Our target was a putative pterin-4-alpha-carbinolamine dehydratase from Archaea, with this sequence: MVSELTKMKCKPCEGGVPPLKGEDLQKNLEQVEGWEIIEEHHLVKEWKFPDFKTALEFVNNIGEIAEEQGHHPNIDFTWGKVKISFWTHSIGGLSVNDFIMAAKIDDLEI

We began with a 64-residue minibinder: QFLYSEKRPDYEIDIYQDEDGNYVGELFIYPDKKKKHINPMYIRAVYGEKSMDQIMKFFRKLIQ

This is the structural model for those sequences.
């Protein structure tokens, strides 16, 4: 399934804009797969890979997308497990940018 | 067990060993409008000695 979010570009999110909540969060969450929203504050998803090299290749691809979009994740990878967290620091919560990044990452081949 | 630290205005790299002897590499990239880093980046990797060069190469790619 190709999400419309995948085609969008991240934009600067200035402070003072309220984070997404309630139905807005659910609407965006429906456009990505396997992500969880934690405390209405950040998105999290985890992947498992057979080895460290394969996990690093995946992380490299995420890094390239993040550089292109100017919206970067927290990445925690250990052995063959990769955990990605997203939130928008300037607003202390979730913005459409976080969901745009999640959709682009979902579109990566594993 | 601190091994390496590199601090710059737009990023920080820290490498240490955990209590199990694994290497831990941390990369922080701070917001910089010149590089379009609107949202800061944090990476934490736990790895073995043979992967040190690969991890550092990855970090360097992100901060160039």
């Amino acid at each position: 399934m190709v999400s419309e979010l995948t085609k969008m570009k991240c934009k600067p999110c200035e402070g003072g804009v309220p984070p997404l909540k309630g139905e807005d969060l659910q609407k965006n969450l429906e456009q990505v797969e396997g992500w969880e929203i934690i405390e209405e504050h950040h998105l999290v998803k985890e992947w498992k890979f057979p080895d460290f090299k394969t996990a690093l290749e995946f992380v490299n691809n995420i890094g390239e997308i993040a550089e292109e979009q100017g919206h970067h994740p927290n990445i925690d990878f250990t052995w063959g497990k990769v955990k990605i967290s997203f939130w928008t620091h300037s607003i202390g919560g979730l913005s459409v940018n976080d969901f745009i990044m999640a959709a682009k990452i979902d579109d990566l081949e594993i | 067990q601190f091994l390496y630290s590199e601090k710059r205005p737009d990023y920080e790299i820290d490498i240490y060993q955990d209590e199990d002897g694994n290497y831990v590499g941390e990369l922080f990239i701070y917001p910089d409008k010149k590089k379009k880093h609107i949202n800061p980046m944090y990476i934490r990797a736990v790895y073995g000695e043979k992967s040190m060069d690969q991890i550092m190469k990855f970090f360097r790619k992100l901060i160039q």

The site combined a target strand, Asn74 to Thr78, neighbouring loops carrying His72, Trp79 and His89, and a helical surface including Phe52, Leu56 and Glu67. The binder paired its fourth strand with the target strand and laid its helix alongside. Every structure and outcome here was computed, and none was measured.

## Candidate 1

We start with Asn39→Ser + Tyr42→Phe + Ser51→Glu. The binder's loop residue Asn39 touched target His71 and hydrogen-bonded to His72, Trp87 and His89. Tyr42, on the fourth strand, rested against target Asn74, and Ser51, in the helix, against Phe52.

The resulting complex was predicted to bind more tightly than the starting one, and all three replacements were kept. Ser39 bonded only to His72, Phe42 retained the tyrosine's contacts, and Glu51 added a hydrogen bond to target Trp79. That longer reach may have helped, though the replacements share the credit.

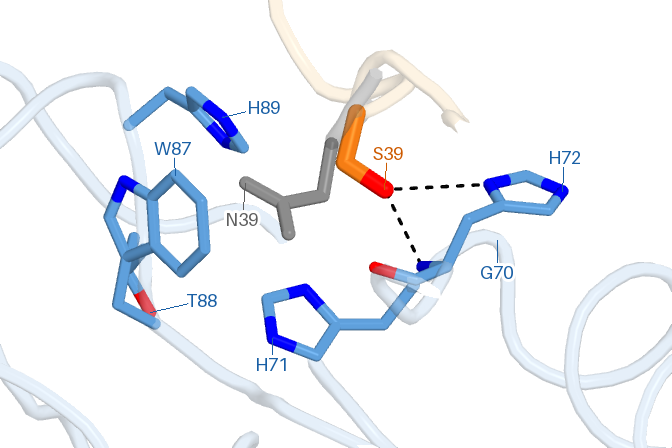
Asn39→Ser near target His71, His72 and His89, with the old side chain gray, the new one orange and target residues blue. Throughout, dashed lines are the polar contacts of just the one model drawn; some don't hold up in repeat predictions, and the text doesn't count them.

## Candidate 2

Next came Ile29→Arg + His37→Asn. Ile29, on the binder's third strand, made no lasting contact with the target, while His37, in a loop, touched target Pro12.

Swapped into the best design so far, the pair boosted predicted binding and was carried forward. Arg29 formed a salt bridge with target Glu67 and a hydrogen bond to His72, which Asn37 only grazed. The new charge pairing is a plausible reason, although it was not tested alone.

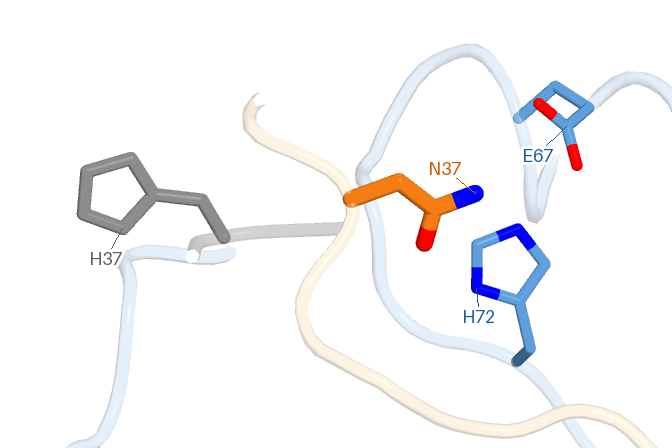
His37→Asn near target Glu67 and His72, with the old binder superimposed on the new pose.

## Candidate 3

Gln54→Ala shortened a binder helix residue that lay against target Phe52.

The consequence was greatly weakened binding in the prediction, with no reliable placement of the binder. Alanine may have been too short to cover that aromatic ring.

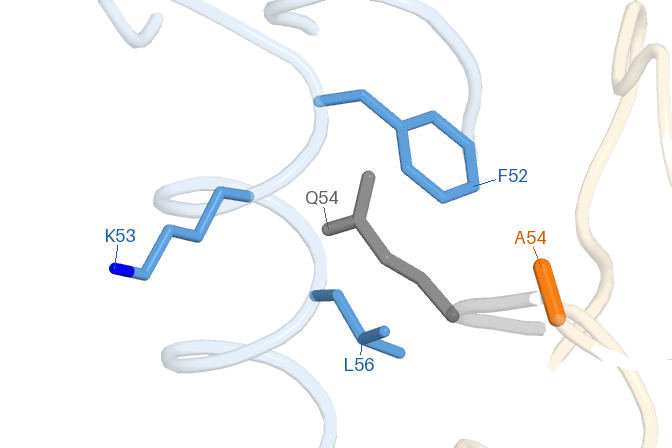
Gln54→Ala near target Phe52 and Leu56, superimposed on the earlier pose.

## Candidate 4

Now consider Arg44→Gln + Tyr47→Phe + Gln54→Asn. On the binder's fourth strand, Arg44 made a salt bridge with target Asp76, while Tyr47 joined the helix's Gln54 against target Phe52.

In summary, this was a large predicted setback, and the complex was left uncertain. Glutamine lacks the charge to complement Asp76, but the other replacements may also have mattered.

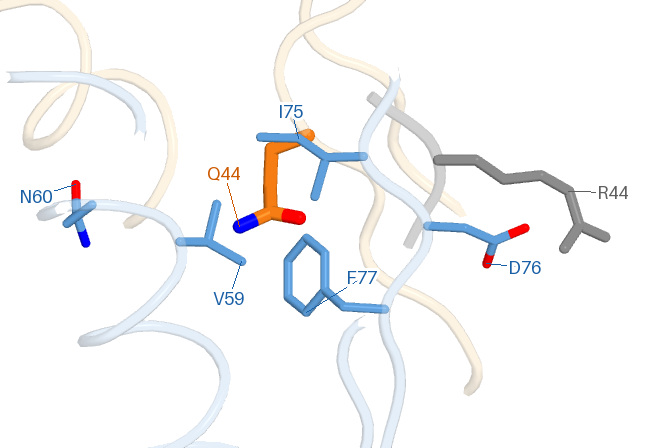
Arg44→Gln near target Ile75, Asp76 and Phe77, superimposed on the earlier pose.

## Candidate 5

Arg29→Lys changed the binder residue that engaged target Glu67 and His72.

By the prediction, this was likely a severe setback, with no dependable pose. Lysine keeps the charge but lacks arginine's flat, branched tip, which may have helped it reach both partners. That hardly explains so large a drop.

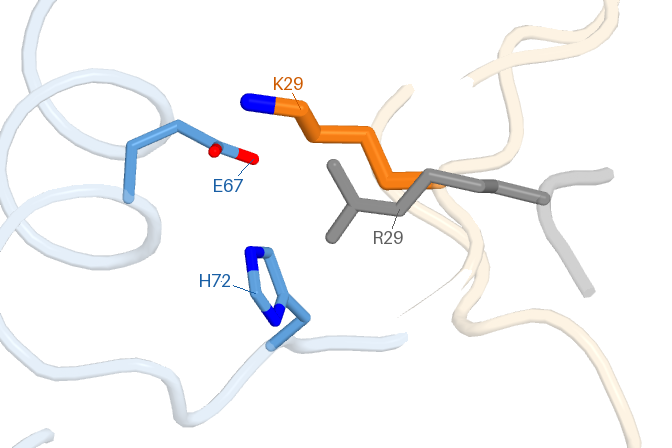
Arg29→Lys near target Glu67 and His72, superimposed on the earlier pose.

## Candidate 6

Ile55→Leu altered a binder helix residue nestled against target Phe52 and Phe77.

This variant was predicted to bind far less tightly than the best design so far, and its position was unresolved. The two side chains differ in branching rather than size, suggesting that shape mattered here.

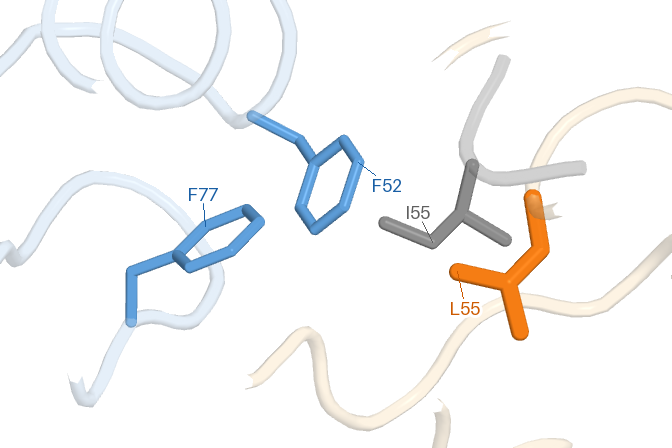
Ile55→Leu near target Phe52 and Phe77, superimposed on the earlier pose.

## Candidate 7

Then came Ser39→Thr + Ile43→Ala + Ala45→Arg. The binder's Ser39 hydrogen-bonded to target Gly70 and His72. On the fourth strand, Ile43 touched target Ile75 and Phe77, and Ala45 also met Phe77.

Together they sharply impaired predicted binding, and no trustworthy complex emerged. Removing hydrophobic bulk while putting a charge beside Phe77 could have spoiled the fit.

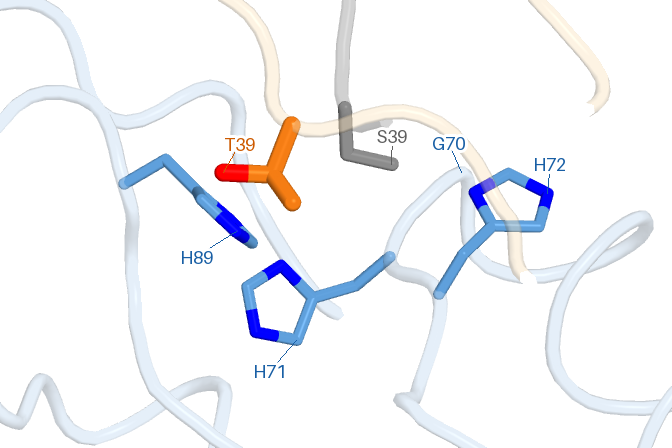
Ser39→Thr near target Gly70 and His72, superimposed on the earlier pose.

## Candidate 8

Asn37→Tyr + Met41→Leu + Glu51→Ile touched three parts of the binder. Asn37 in the loop brushed target His72, Met41 on the fourth strand leaned on it, and Glu51 in the helix met Phe52 and bonded to Trp79.

Predicted binding weakened greatly, leaving the arrangement in doubt. Isoleucine cannot make that side-chain hydrogen bond, but no single cause was isolated.

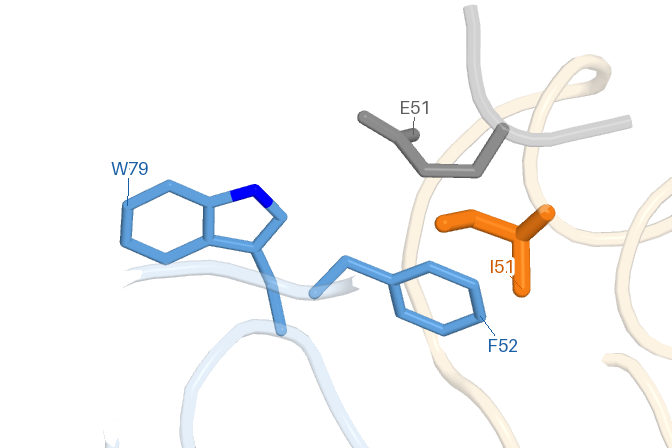
Glu51→Ile near target Phe52 and Trp79.

## Candidate 9

Phe58→Glu replaced a ring on the binder's helix that lay across target Leu56, Val59 and Asn60.

The prediction amounted to a major setback, without a credible pose. Burying a carboxylate against this largely hydrophobic surface was probably costly.

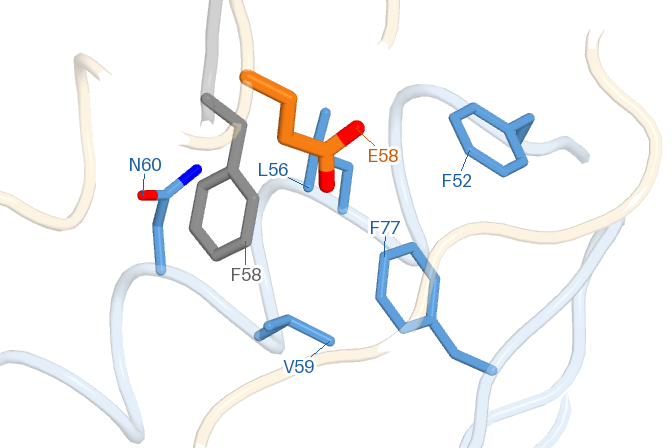
Phe58→Glu near target Leu56, Val59 and Asn60, superimposed on the earlier pose.

## Candidate 10

Next was Asn22→Met + Val46→His + Gln54→Asp. Asn22, on the binder's third strand, touched target Trp79. Val46, on the fourth, bonded through its backbone to Phe77 and Thr78, and Gln54 met Phe52.

This was likely a large step back, as the prediction could not settle the binder anywhere. A short acid may cover Phe52 poorly, though any of the three could be responsible.

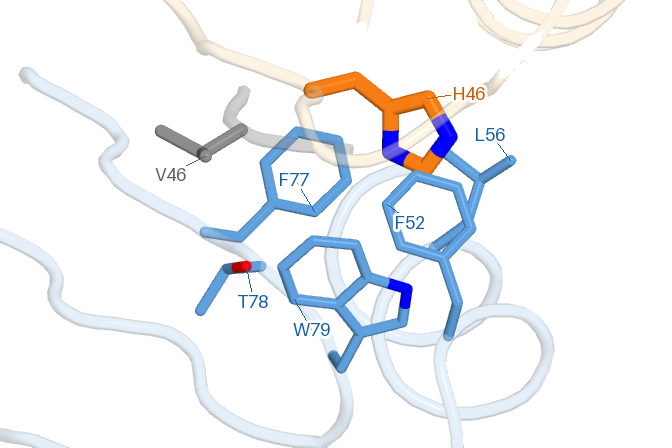
Val46→His near target Phe77, Thr78 and Trp79, superimposed on the earlier pose.

## Candidate 11

Ala45→Met enlarged the binder strand residue facing target Phe77.

The complex was predicted to be much weaker than that of the best design so far. Met45 reached target Leu56 as well, but the binder lost Asn22's contact with Trp79, a bond from Ser39 to His72, and Phe42's backbone pairing with Pro73. The added bulk seems to have nudged the strand out of place.

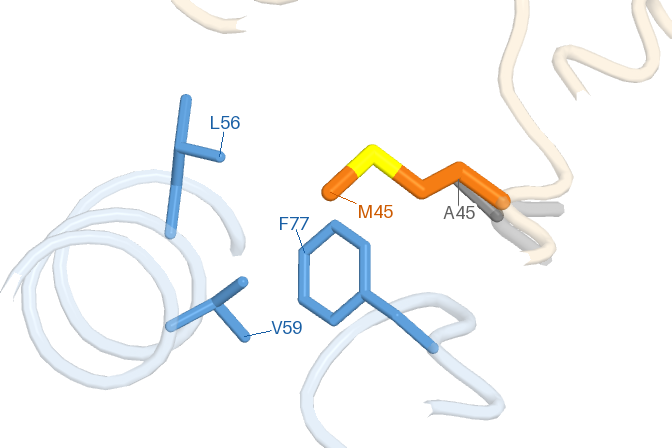
Ala45→Met near target Leu56, Val59 and Phe77.

## Candidate 12

In Arg29→Leu + Asn37→His + Glu51→Arg, the outgoing binder residues were Arg29, partnered with target Glu67 and His72, Asn37, skimming His72, and Glu51, beside Phe52 and Trp79.

Introduced together, these badly impaired modelled binding and left no reliable structure. Leucine cannot form the salt bridge, and the charge reversal at 51 may have compounded the loss.

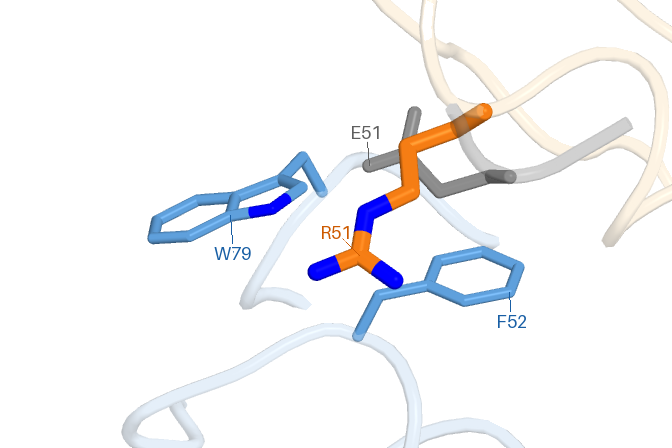
Glu51→Arg near target Phe52 and Trp79.

## Candidate 13

Arg29→Ile + Gln54→Glu restored the binder's original residue at 29, where arginine met target Glu67 and His72, and charged the helix position beside Phe52.

The consequence was weaker predicted binding. Ile29 held no persistent contact, and Glu54 only brushed target Leu56. Both losses probably contributed, yet the drop was milder than with lysine at 29, which the contacts do not explain.

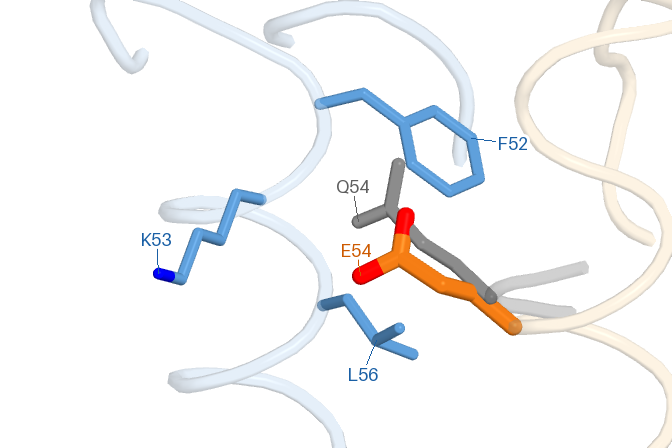
Gln54→Glu near target Phe52, Lys53 and Leu56.

## Candidate 14

Glu51→Ser + Gln54→Ala shortened two binder helix residues that touched target Phe52, the first also bonding to Trp79.

In sum, it was a large predicted setback, with the pose undetermined. Alanine at 54 had done as much alone, so we learned little about the serine.

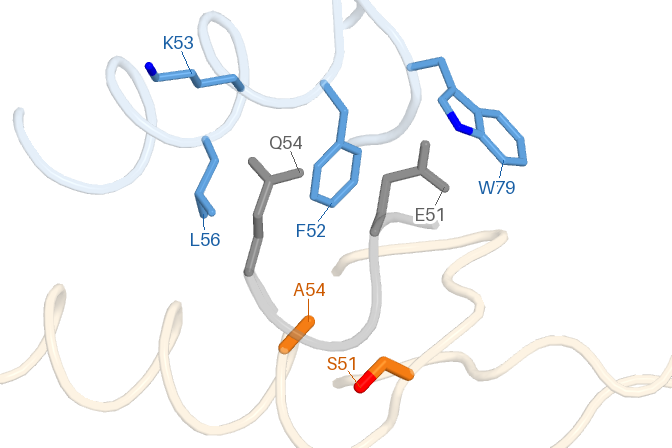
Glu51→Ser + Gln54→Ala near target Phe52 and Trp79, superimposed on the earlier pose.

## Candidate 15

Phe58→Leu returned to the binder helix position over target Leu56, Val59 and Asn60.

The prediction made this a likely improvement, and it became the best design so far. Leu58 settled against target Phe77 instead, and the binder's Gln54 now touched Leu56. Glu51 no longer engaged Trp79. Unlike glutamate, leucine kept the position hydrophobic, and its smaller size may have let the helix seat better.

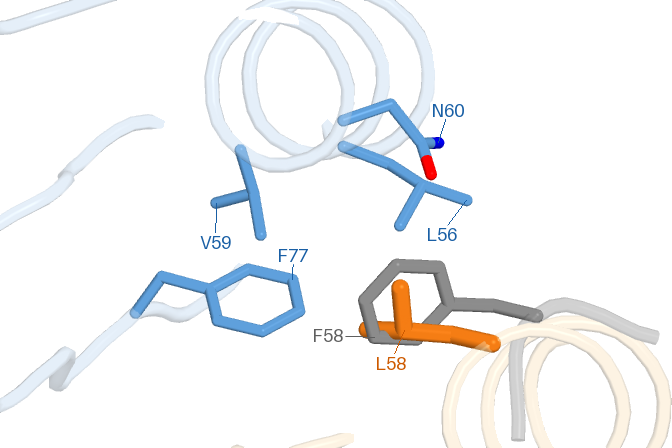
Phe58→Leu near target Leu56, Val59, Asn60 and Phe77.

## Candidate 16

Then we had Ile38→Val + Ile43→Phe + Ala45→Leu. The binder's loop residue Ile38 grazed target Gly70, Ile43 met Ile75 and Phe77, and Ala45 faced Phe77.

This variant was expected to bind far less tightly than the best design so far, and could not be placed with confidence. Crowding around Phe77 would be consistent with the result for methionine at 45.

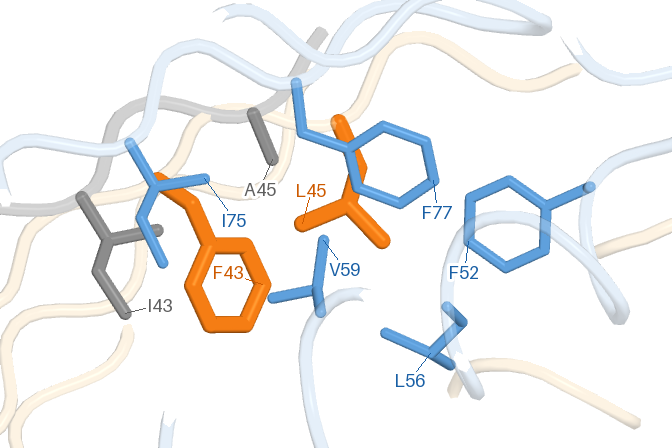
Ile43→Phe + Ala45→Leu near target Val59, Ile75 and Phe77.

## Candidate 17

Glu51→Asp trimmed one carbon from a binder helix residue resting on target Phe52.

The swap severely impaired predicted binding, leaving no convincing pose. Aspartate's charge may sit awkwardly near the ring, and it favors helices less. Length alone is a poor explanation, since the starting design docked with serine here.

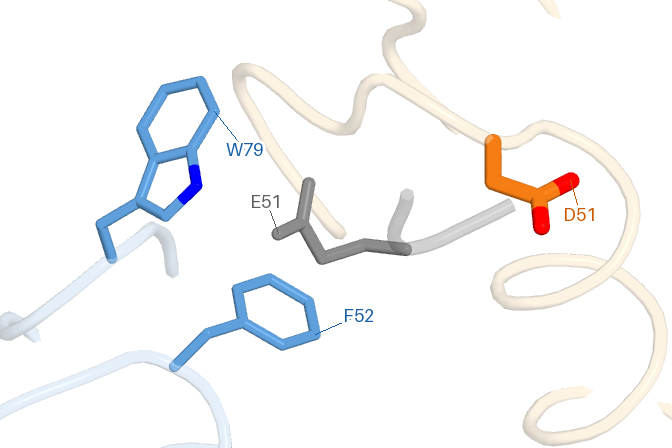
Glu51→Asp near target Phe52 and Trp79, superimposed on the earlier pose.

## Candidate 18

Now take Arg29→Asn + Phe42→Tyr + Glu51→Trp. The binder's Arg29 engaged target Glu67 and His72, Phe42 touched Asn74 and paired with the backbone of Pro73 and Ile75, and Glu51 met Phe52.

The result was weakened binding in the prediction. Trp51 spread over target Phe52, Lys53 and Leu56, but Asn29 lost touch with the target, and Tyr42 traded the Pro73 bond for one to Asn74. The extra helix contacts apparently could not make up for the losses.

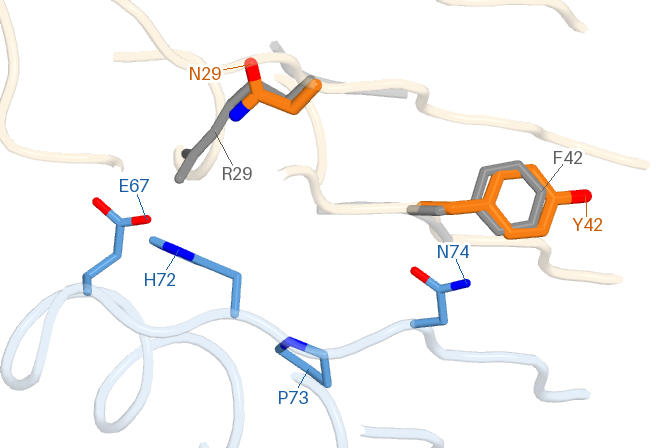
Phe42→Tyr + Arg29→Asn near target Glu67, His72, Pro73 and Asn74.

## Candidate 19

Ile43→Tyr put a ring at the binder strand position touching target Ile75 and Phe77.

The verdict was a predicted setback. Tyr43 kept Ile75 but exchanged Phe77 for Val59, and the binder's Ser39 lost a bond to His72. The larger side chain probably fitted less snugly.

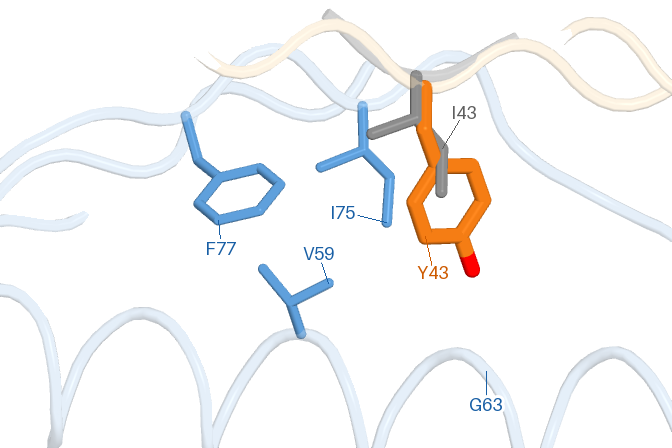
Ile43→Tyr near target Val59, Ile75 and Phe77.

## What the predictions favor

The best design overall was candidate 15, which had a confidently modelled interface and far better predicted binding than the start: QFLYSEKRPDYEIDIYQDEDGNYVGELFRYPDKKKKNISPMFIRAVYGEKEMDQIMKLFRKLIQ

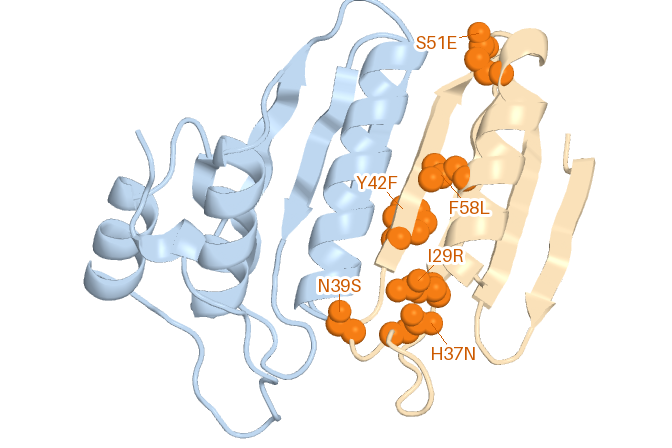
The final complex, with the target pale blue, the binder pale orange and side chains that differ from the start as orange spheres.

It carried Ile29→Arg + His37→Asn + Asn39→Ser + Tyr42→Phe + Ser51→Glu + Phe58→Leu.

For this target, the predictions favor a binder whose residues 42, 44 and 46 pair backbone to backbone with the target stretch from Pro73 to Thr78. Around target Phe77, they favor closely fitted hydrophobic side chains: isoleucine at 43 and 55, a small alanine at 45, and leucine at 58. Binder Tyr47 and Glu51 covered target Phe52, with Gln54 against Leu56. At the polar edges, the favored design set Arg29 against target Glu67 and His72, Ser39 against the Gly70 to His72 loop, and Arg44 against Asp76, though the last two were never changed alone.

The predictions argue against extra bulk at 43 or 45, an acid at 58, alanine at 54 and giving up Arg29. They also caution against trusting chemical resemblance, since lysine at 29, aspartate at 51 and leucine at 55 each sharply reduced modelled binding.